# Side-chain changes in a nanobody against a SKP1 POZ domain protein

The target is a SKP1 component POZ domain-containing protein from Marchantia polymorpha, possibly just one domain of it.

Target sequence: MDRKAADNNKTMDAEMKVNMVRLMSSDGEIFELEEEAASQSQAIKSLIETLGTDEPIQLPYVSRKILATMVRICKSKLESQNLLKRSNQKS

Starting nanobody (VHH): QVQLQESGGGLVQPGGSLRLSCAASGSTAGVIAFGWYRQPPGKQREWVATISNGGKPFYADSVKGRFAISRDNAKNTVYLQMNDLKPEDTAVYYCNAFELWDMSWGQGTQVTVSS

Folding the sequences together gives this model.
Amino acid sequence: MDRKAADNNKTMDAEMKVNMVRLMSSDGEIFELEEEAASQSQAIKSLIETLGTDEPIQLPYVSRKILATMVRICKSKLESQNLLKRSNQKS
Amino acid sequence: QVQLQESGGGLVQPGGSLRLSCAASGSTAGVIAFGWYRQPPGKQREWVATISNGGKPFYADSVKGRFAISRDNAKNTVYLQMNDLKPEDTAVYYCNAFELWDMSWGQGTQVTVSS
């Protein structure tokens, strides 16, 4: 009758509180990515801290193509950072 | 590193005008755009206007037709001409410089629109 194996110490519920950021290009296209990835750009990190994330962050001076490239680089930087952390832990 | 200094804020009556200035110094070669943001009392900072390094202006809907952003490249200074001011324009106005991977903010200048 005691179901300790079904306890709720898993972080699934915390992970479902997704910190997503929406960025809007000059063309009006919306790019959505995790806040941690967006924060790989200090410029975007500053906007997140200043404006919050409740509304899309407008970047009317950044074209759709450039913003897509920024988003791709941000995700790549986060992936590289995560791989480096795993390497440093395996010494 | 870009340093920004705002000036020109003050108290003005409804319907009045003010011109804000933002003097930029330091390494400005990488700046894609300069912008103005504002933080009304008790609210989040919000975008007002941006001017690209090519001189193209952009405005939030709430200020279109009343505000004009411009730039003097020789003085490294960005201006915000604010006309037909309304009480809802009351805020601290911040200048910023956007680089693709970094951003700089000024300290802000207070604009108060009140009778």

Residues are numbered sequentially along each chain, not by an antibody scheme. The target site has a helical part, including Ala43, Ser46, Leu47, Thr50, Leu51, Ile66, Met70, Ile73 and Cys74, and a loop running from Gln58 to Val62. Initially, the nanobody meets the helices with CDR3 and its framework, while all three CDRs touch the loop.

All structures and binding effects here come from computation, not measurement. Each mutant is compared with its parent, the best design up to that point.

## 1. F58I and L100Y

Together, F58I and L100Y leave predicted affinity about the same. In CDR2, Phe58 rests on target Pro60, whereas Ile58 meets target Tyr61. In CDR3, Tyr100 keeps the leucine's contact with target Ile66 but trades Met70 for Val62. These may be roughly even exchanges, or opposing effects that cancel. The starting design remains the parent.

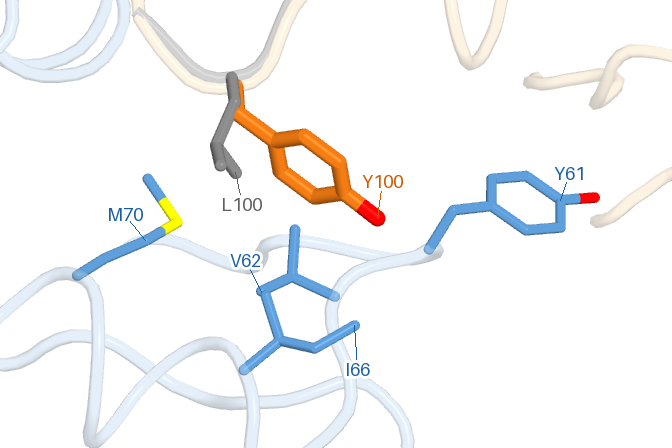
L100Y, with the old side chain in gray, the new one in orange, and target Tyr61, Val62, Ile66 and Met70 in blue. Throughout, dashed lines are the polar contacts of just the one model drawn; only those that persist from model to model count as bonds in the text.

## 2. F58M and F98N

F58M with F98N gives a predicted gain. Met58 keeps the contact with target Pro60. In CDR3, Phe98 touches target Ala43, Leu59, Tyr61 and Val62, while the smaller Asn98 keeps only Tyr61 and hydrogen-bonds to it. Binder Arg45 also gains a backbone hydrogen bond with target Thr50.

Less bulk at position 98 may let the nanobody settle more comfortably, although neither change is tested alone. Both are carried forward.

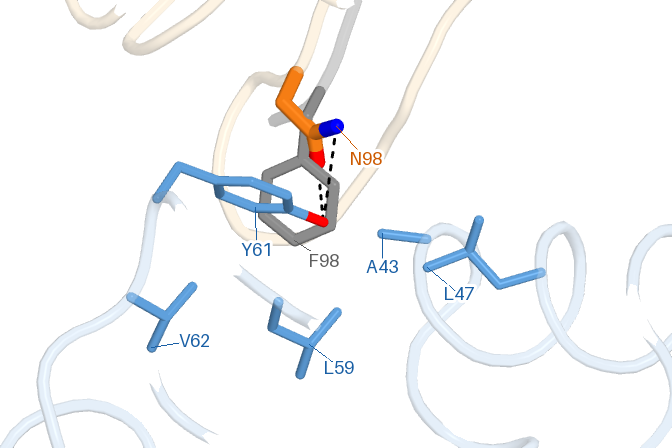
F98N beside target Ala43, Leu47, Leu59, Tyr61 and Val62.

## 3. M103I

With M103I, predicted binding is much stronger. This CDR3 position stays against target Ala43 and Leu47 but leaves Ser46, and binder Trp101 loses a backbone hydrogen bond with target Gln42. The contacts alone do not explain the gain. Isoleucine is branched and less flexible than methionine, so it may fit this nonpolar patch at a lower cost in lost motion. This mutant becomes the parent.

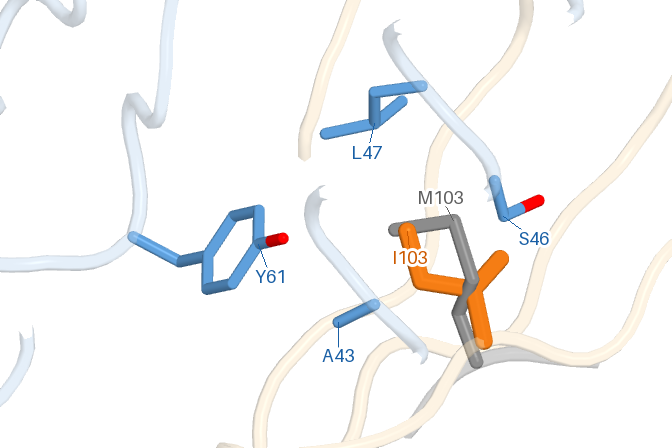
M103I near target Ala43, Ser46 and Leu47.

## 4. N98W

N98W brings a large predicted loss. Tryptophan reaches target Leu47 and Leu59 as well as Tyr61, but gives up the asparagine's hydrogen bond. The binder's Gln44 and Trp105 also lose their packing against target Leu51 and Leu47, respectively. A bulky ring may disturb its neighbors even while touching more of the target itself. Asn98 stays.

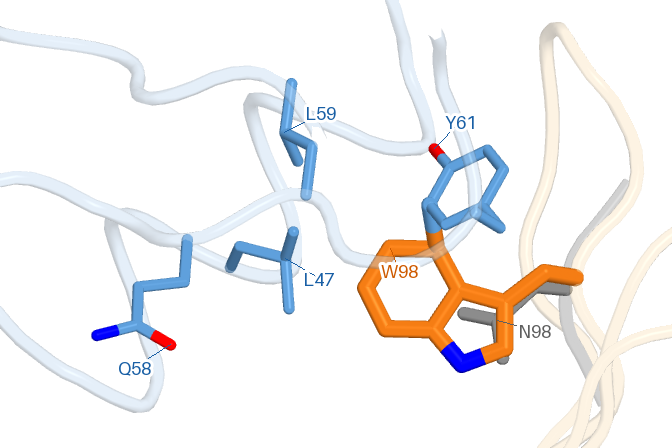
N98W among target Leu47, Gln58, Leu59 and Tyr61.

## 5. G30N

G30N is expected to reduce affinity. Neither glycine nor asparagine at this CDR1 position touches the target consistently, and the one new contact, binder Leu100 against target Ile66, does not account for a loss. The parent is retained.

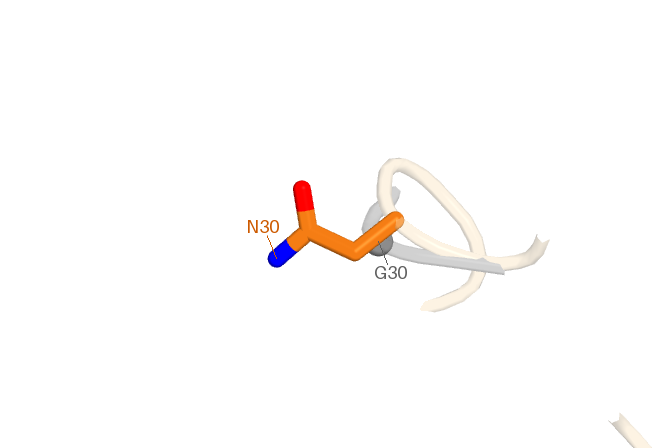
G30N, with no target residue near enough to be drawn.

## 6. L100F and D102G

The pair L100F and D102G lowers predicted affinity. Leu100 lies against target Met70; Phe100 adds target Ser41, Ile44, Leu59 and Cys74, with a backbone hydrogen bond to Ser41. Binder Asp102 only grazes target Gln42 and Ala43, and Gly102 grazes just Ala43.

The nanobody adopts a different pose, so the new contacts are not simple additions to the old interface. Either the larger ring or the more flexible glycine could rearrange CDR3. Neither is kept.

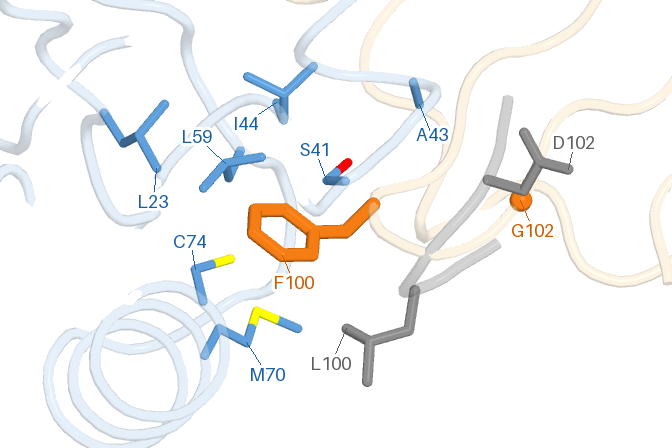
L100F and D102G with target Ser41, Ala43, Ile44, Leu59, Met70 and Cys74.

## 7. N98F and L100P

Combining N98F and L100P is predicted to be very harmful. Phe98 exchanges the hydrogen bond to target Tyr61 for contacts with Leu47, Leu59, Pro60 and Val62. Pro100 still touches target Met70 and adds a backbone hydrogen bond to Ser41, but framework Tyr37, Gln44 and Arg45 each lose an interaction with the target helix.

This resembles mutant 4, again suggesting that a ring at position 98 unsettles the framework, though proline's rigid backbone may contribute. Both changes are dropped.

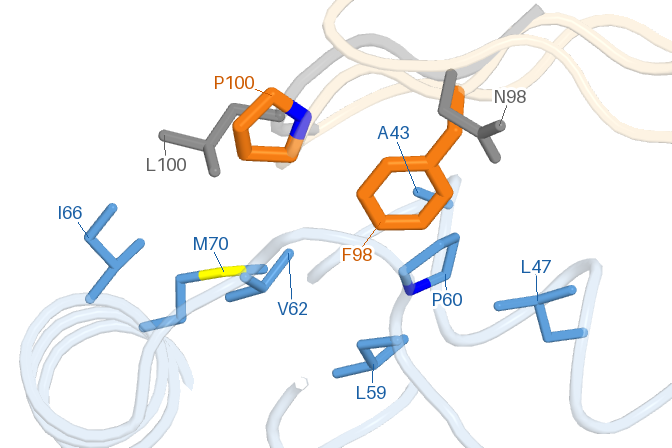
N98F and L100P near target Leu47, Leu59, Pro60, Val62 and Met70.

## 8. G30N and T50W

G30N together with T50W is expected to enhance affinity. In CDR2, the binder's Thr50 touches only target Pro60. Trp50 spreads across target Gln58, Leu59, Pro60 and Tyr61 and makes a backbone hydrogen bond to Tyr61. Binder Ala33, Ser52 and Lys56 gain interactions with this loop, while Ile32, Trp47 and Met58 lose some.

Asn30 still has no lasting contact and was unfavorable alone in the same parent. The gain therefore points to Trp50, whose broad ring plausibly suits the loop's proline and tyrosine. Both changes enter the new parent.

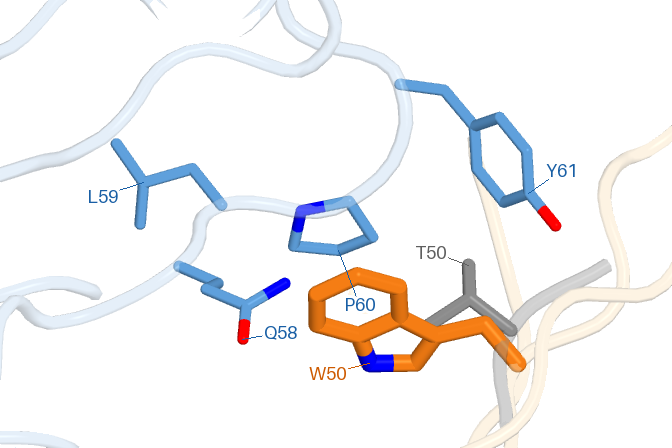
T50W against target Gln58, Leu59, Pro60 and Tyr61.

## 9. W50I

After W50I, predicted binding is far weaker. Isoleucine retains target Pro60 and Tyr61 but loses Gln58, Leu59 and the backbone hydrogen bond. Being hydrophobic is apparently not enough here: the reach and flat face of tryptophan seem to matter. The parent keeps Trp50.

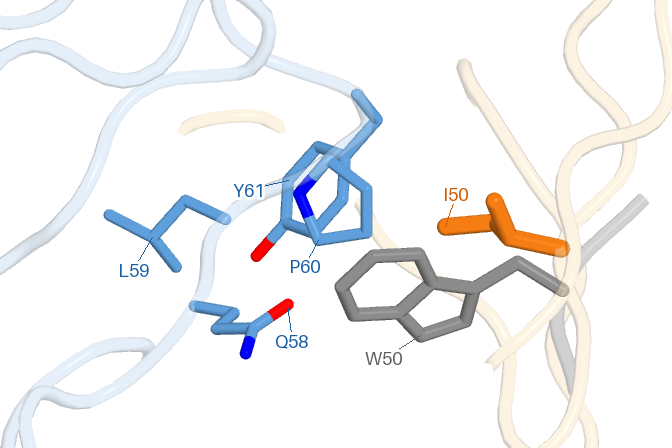
W50I beside the target loop from Gln58 to Tyr61.

## 10. S52G

S52G is predicted to be harmless, with no clear benefit. In CDR2, Ser52 leans on target Tyr61, whereas Gly52 makes a backbone hydrogen bond to it. Binder Trp105 also picks up target Thr50. These interactions may compensate for the missing side chain. The parent is unchanged.

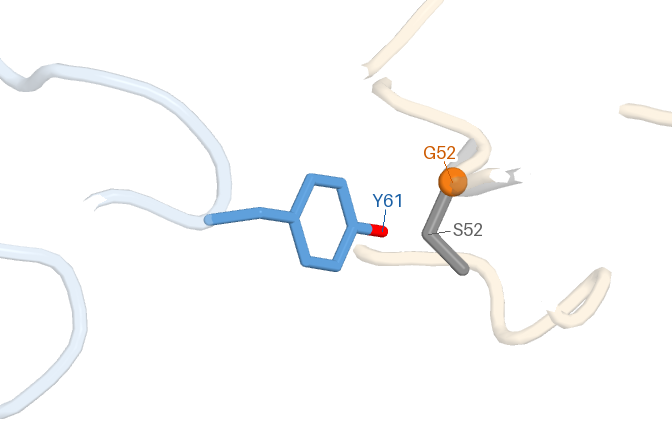
S52G next to target Tyr61.

## 11. W50T and W101F

W50T and W101F together cause a large predicted loss. Back at threonine, binder position 50 touches only target Pro60. In CDR3, Trp101 contacts target Ser41, Met70, Ile73 and Cys74; Phe101 keeps only Met70 of these, though the backbone hydrogen bond with target Ala43 survives. Both parts of the site lose coverage, so the cost of W101F alone is unknown. Both tryptophans stay.

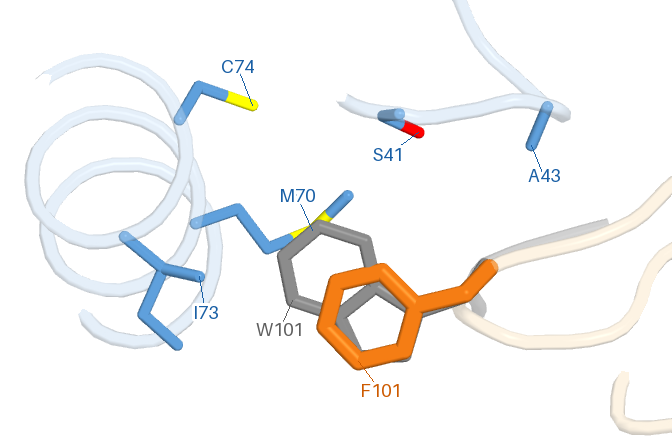
W101F with target Ser41, Ala43, Met70, Ile73 and Cys74.

## 12. W50T and M58F

With W50T and M58F, predicted affinity is much lower. Both restore starting residues: binder Thr50 now touches only target Tyr61, and position 58 moves from target Tyr61 to Pro60. An aromatic ring at 58 apparently cannot replace the one at 50. The parent stands.

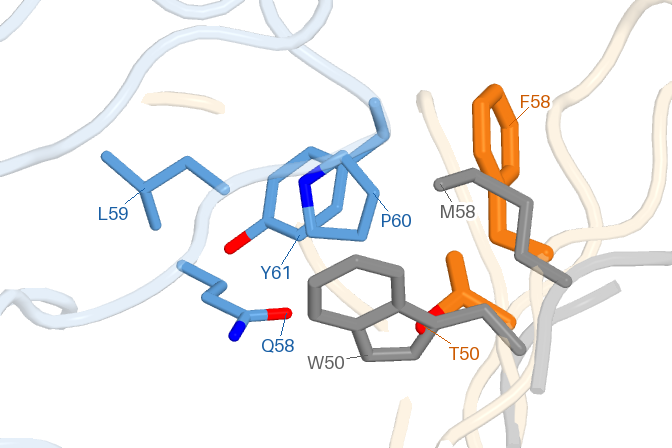
W50T and M58F along target Gln58, Leu59, Pro60 and Tyr61.

## 13. L100Q and I103K

L100Q plus I103K is expected to reduce affinity sharply. In the parent, Leu100 sits against target Val62, Ile66 and Met70, and Ile103 against target Ala43 and Leu47. The mutant cannot be placed reliably, so its contacts are unknown. An amide and a charged amine are probably costly to bury against these nonpolar patches. Neither change is adopted.

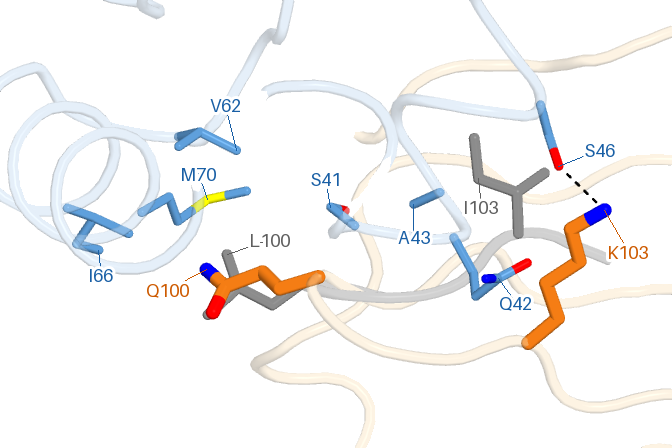
L100Q and I103K with target Ala43, Ser46, Val62, Ile66 and Met70.

## 14. I51M and S52V

I51M with S52V makes predicted binding much weaker. In CDR2, Ile51 just brushes target Tyr61, and Met51 has no consistent contact. Val52 meets target Pro60 in place of Tyr61. The nanobody shifts, with Trp50 losing target Leu59 and Lys56 losing its backbone hydrogen bond to target Tyr61. Branched valine may crowd the loop, or methionine may reshape CDR2. Both are discarded.

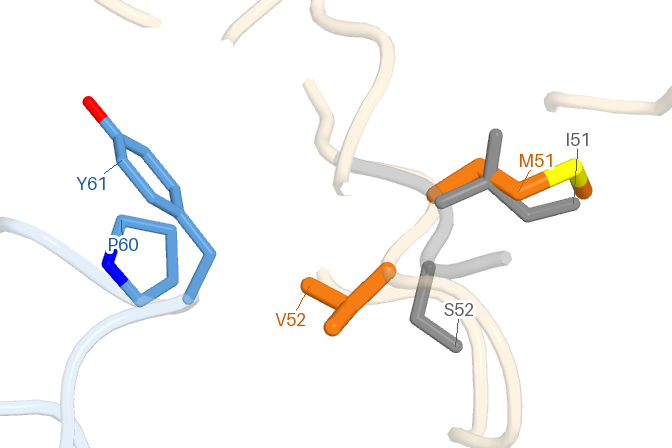
S52V and I51M near target Pro60 and Tyr61.

## 15. I51M and P57Y

Pairing I51M with P57Y produces a predicted loss. Both original CDR2 residues lightly touch target Tyr61, and neither replacement holds a contact. Binder Asn98 regains its hydrogen bond to target Tyr61, but Trp50 again loses target Leu59. Ile51 and Pro57 may help shape CDR2, although their effects are not separated. The parent keeps both.

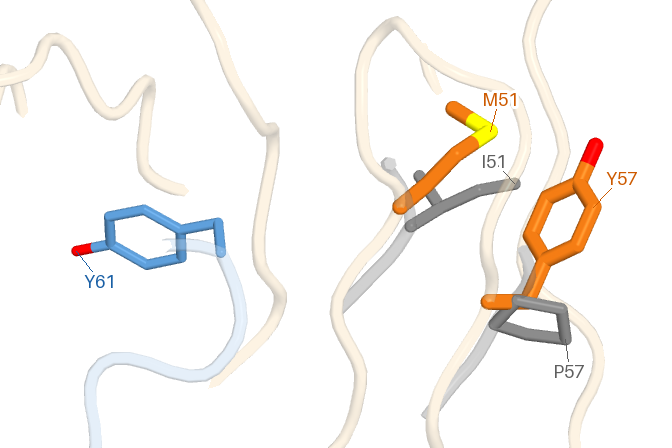
I51M and P57Y beside target Tyr61.

## 16. I51L and I103N

I51L and I103N are jointly predicted to be very harmful. The parent's Ile51 scarcely reaches target Tyr61, while Ile103 covers target Ala43 and Leu47. No dependable arrangement emerges for the mutant. As in mutant 13, a polar residue at 103 is a plausible cause, but the accompanying change may also matter. Neither is carried forward.

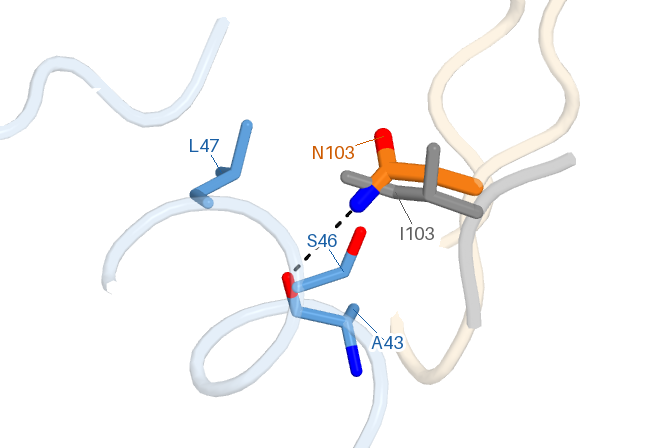
I103N with target Ala43, Ser46 and Leu47.

## What this target wants from a binder

The best design is mutant 8, which carries G30N, T50W, F58M, F98N and M103I. Its predicted binding is much stronger than that of the starting nanobody, and its interface is modelled with confidence.

Final sequence: QVQLQESGGGLVQPGGSLRLSCAASGSTANVIAFGWYRQPPGKQREWVAWISNGGKPMYADSVKGRFAISRDNAKNTVYLQMNDLKPEDTAVYYCNANELWDISWGQGTQVTVSS

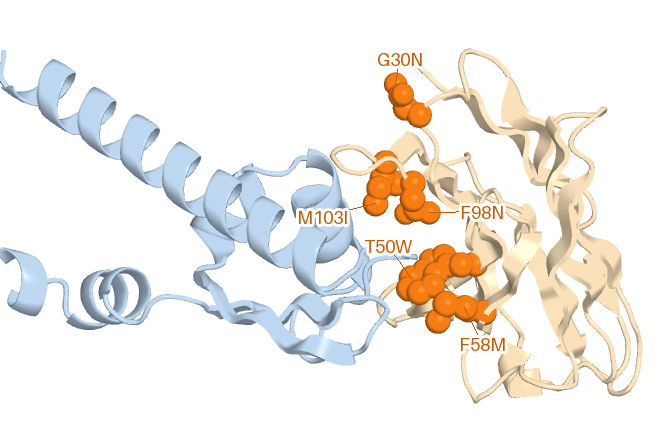
The final complex, with the target in pale blue, the binder in pale orange and the changed side chains as orange spheres.

At the target loop from Gln58 to Tyr61, the predictions favor a broad aromatic side chain at binder position 50, where tryptophan outperforms threonine and isoleucine. Nearby, they favor keeping position 52 small, as serine or glycine, and leaving Ile51 and Pro57 in place.

At the helices, they favor a hydrophobic CDR3: Ile103 against target Ala43 and Leu47, Leu100 against target Ile66 and Met70, and Trp101 against target Met70, Ile73 and Cys74. Of these, only Ile103 is supported by a single change. Framework Tyr37, Gln44 and Arg45 cover target Leu51, and Trp105 hydrogen-bonds to target Ser46.

The predictions disfavor shrinking binder Trp50 or placing a bulky ring at 98, where the compact asparagine fares better. With less certainty, because the changes come in pairs, they also disfavor strongly polar or charged side chains at binder positions 100 and 103.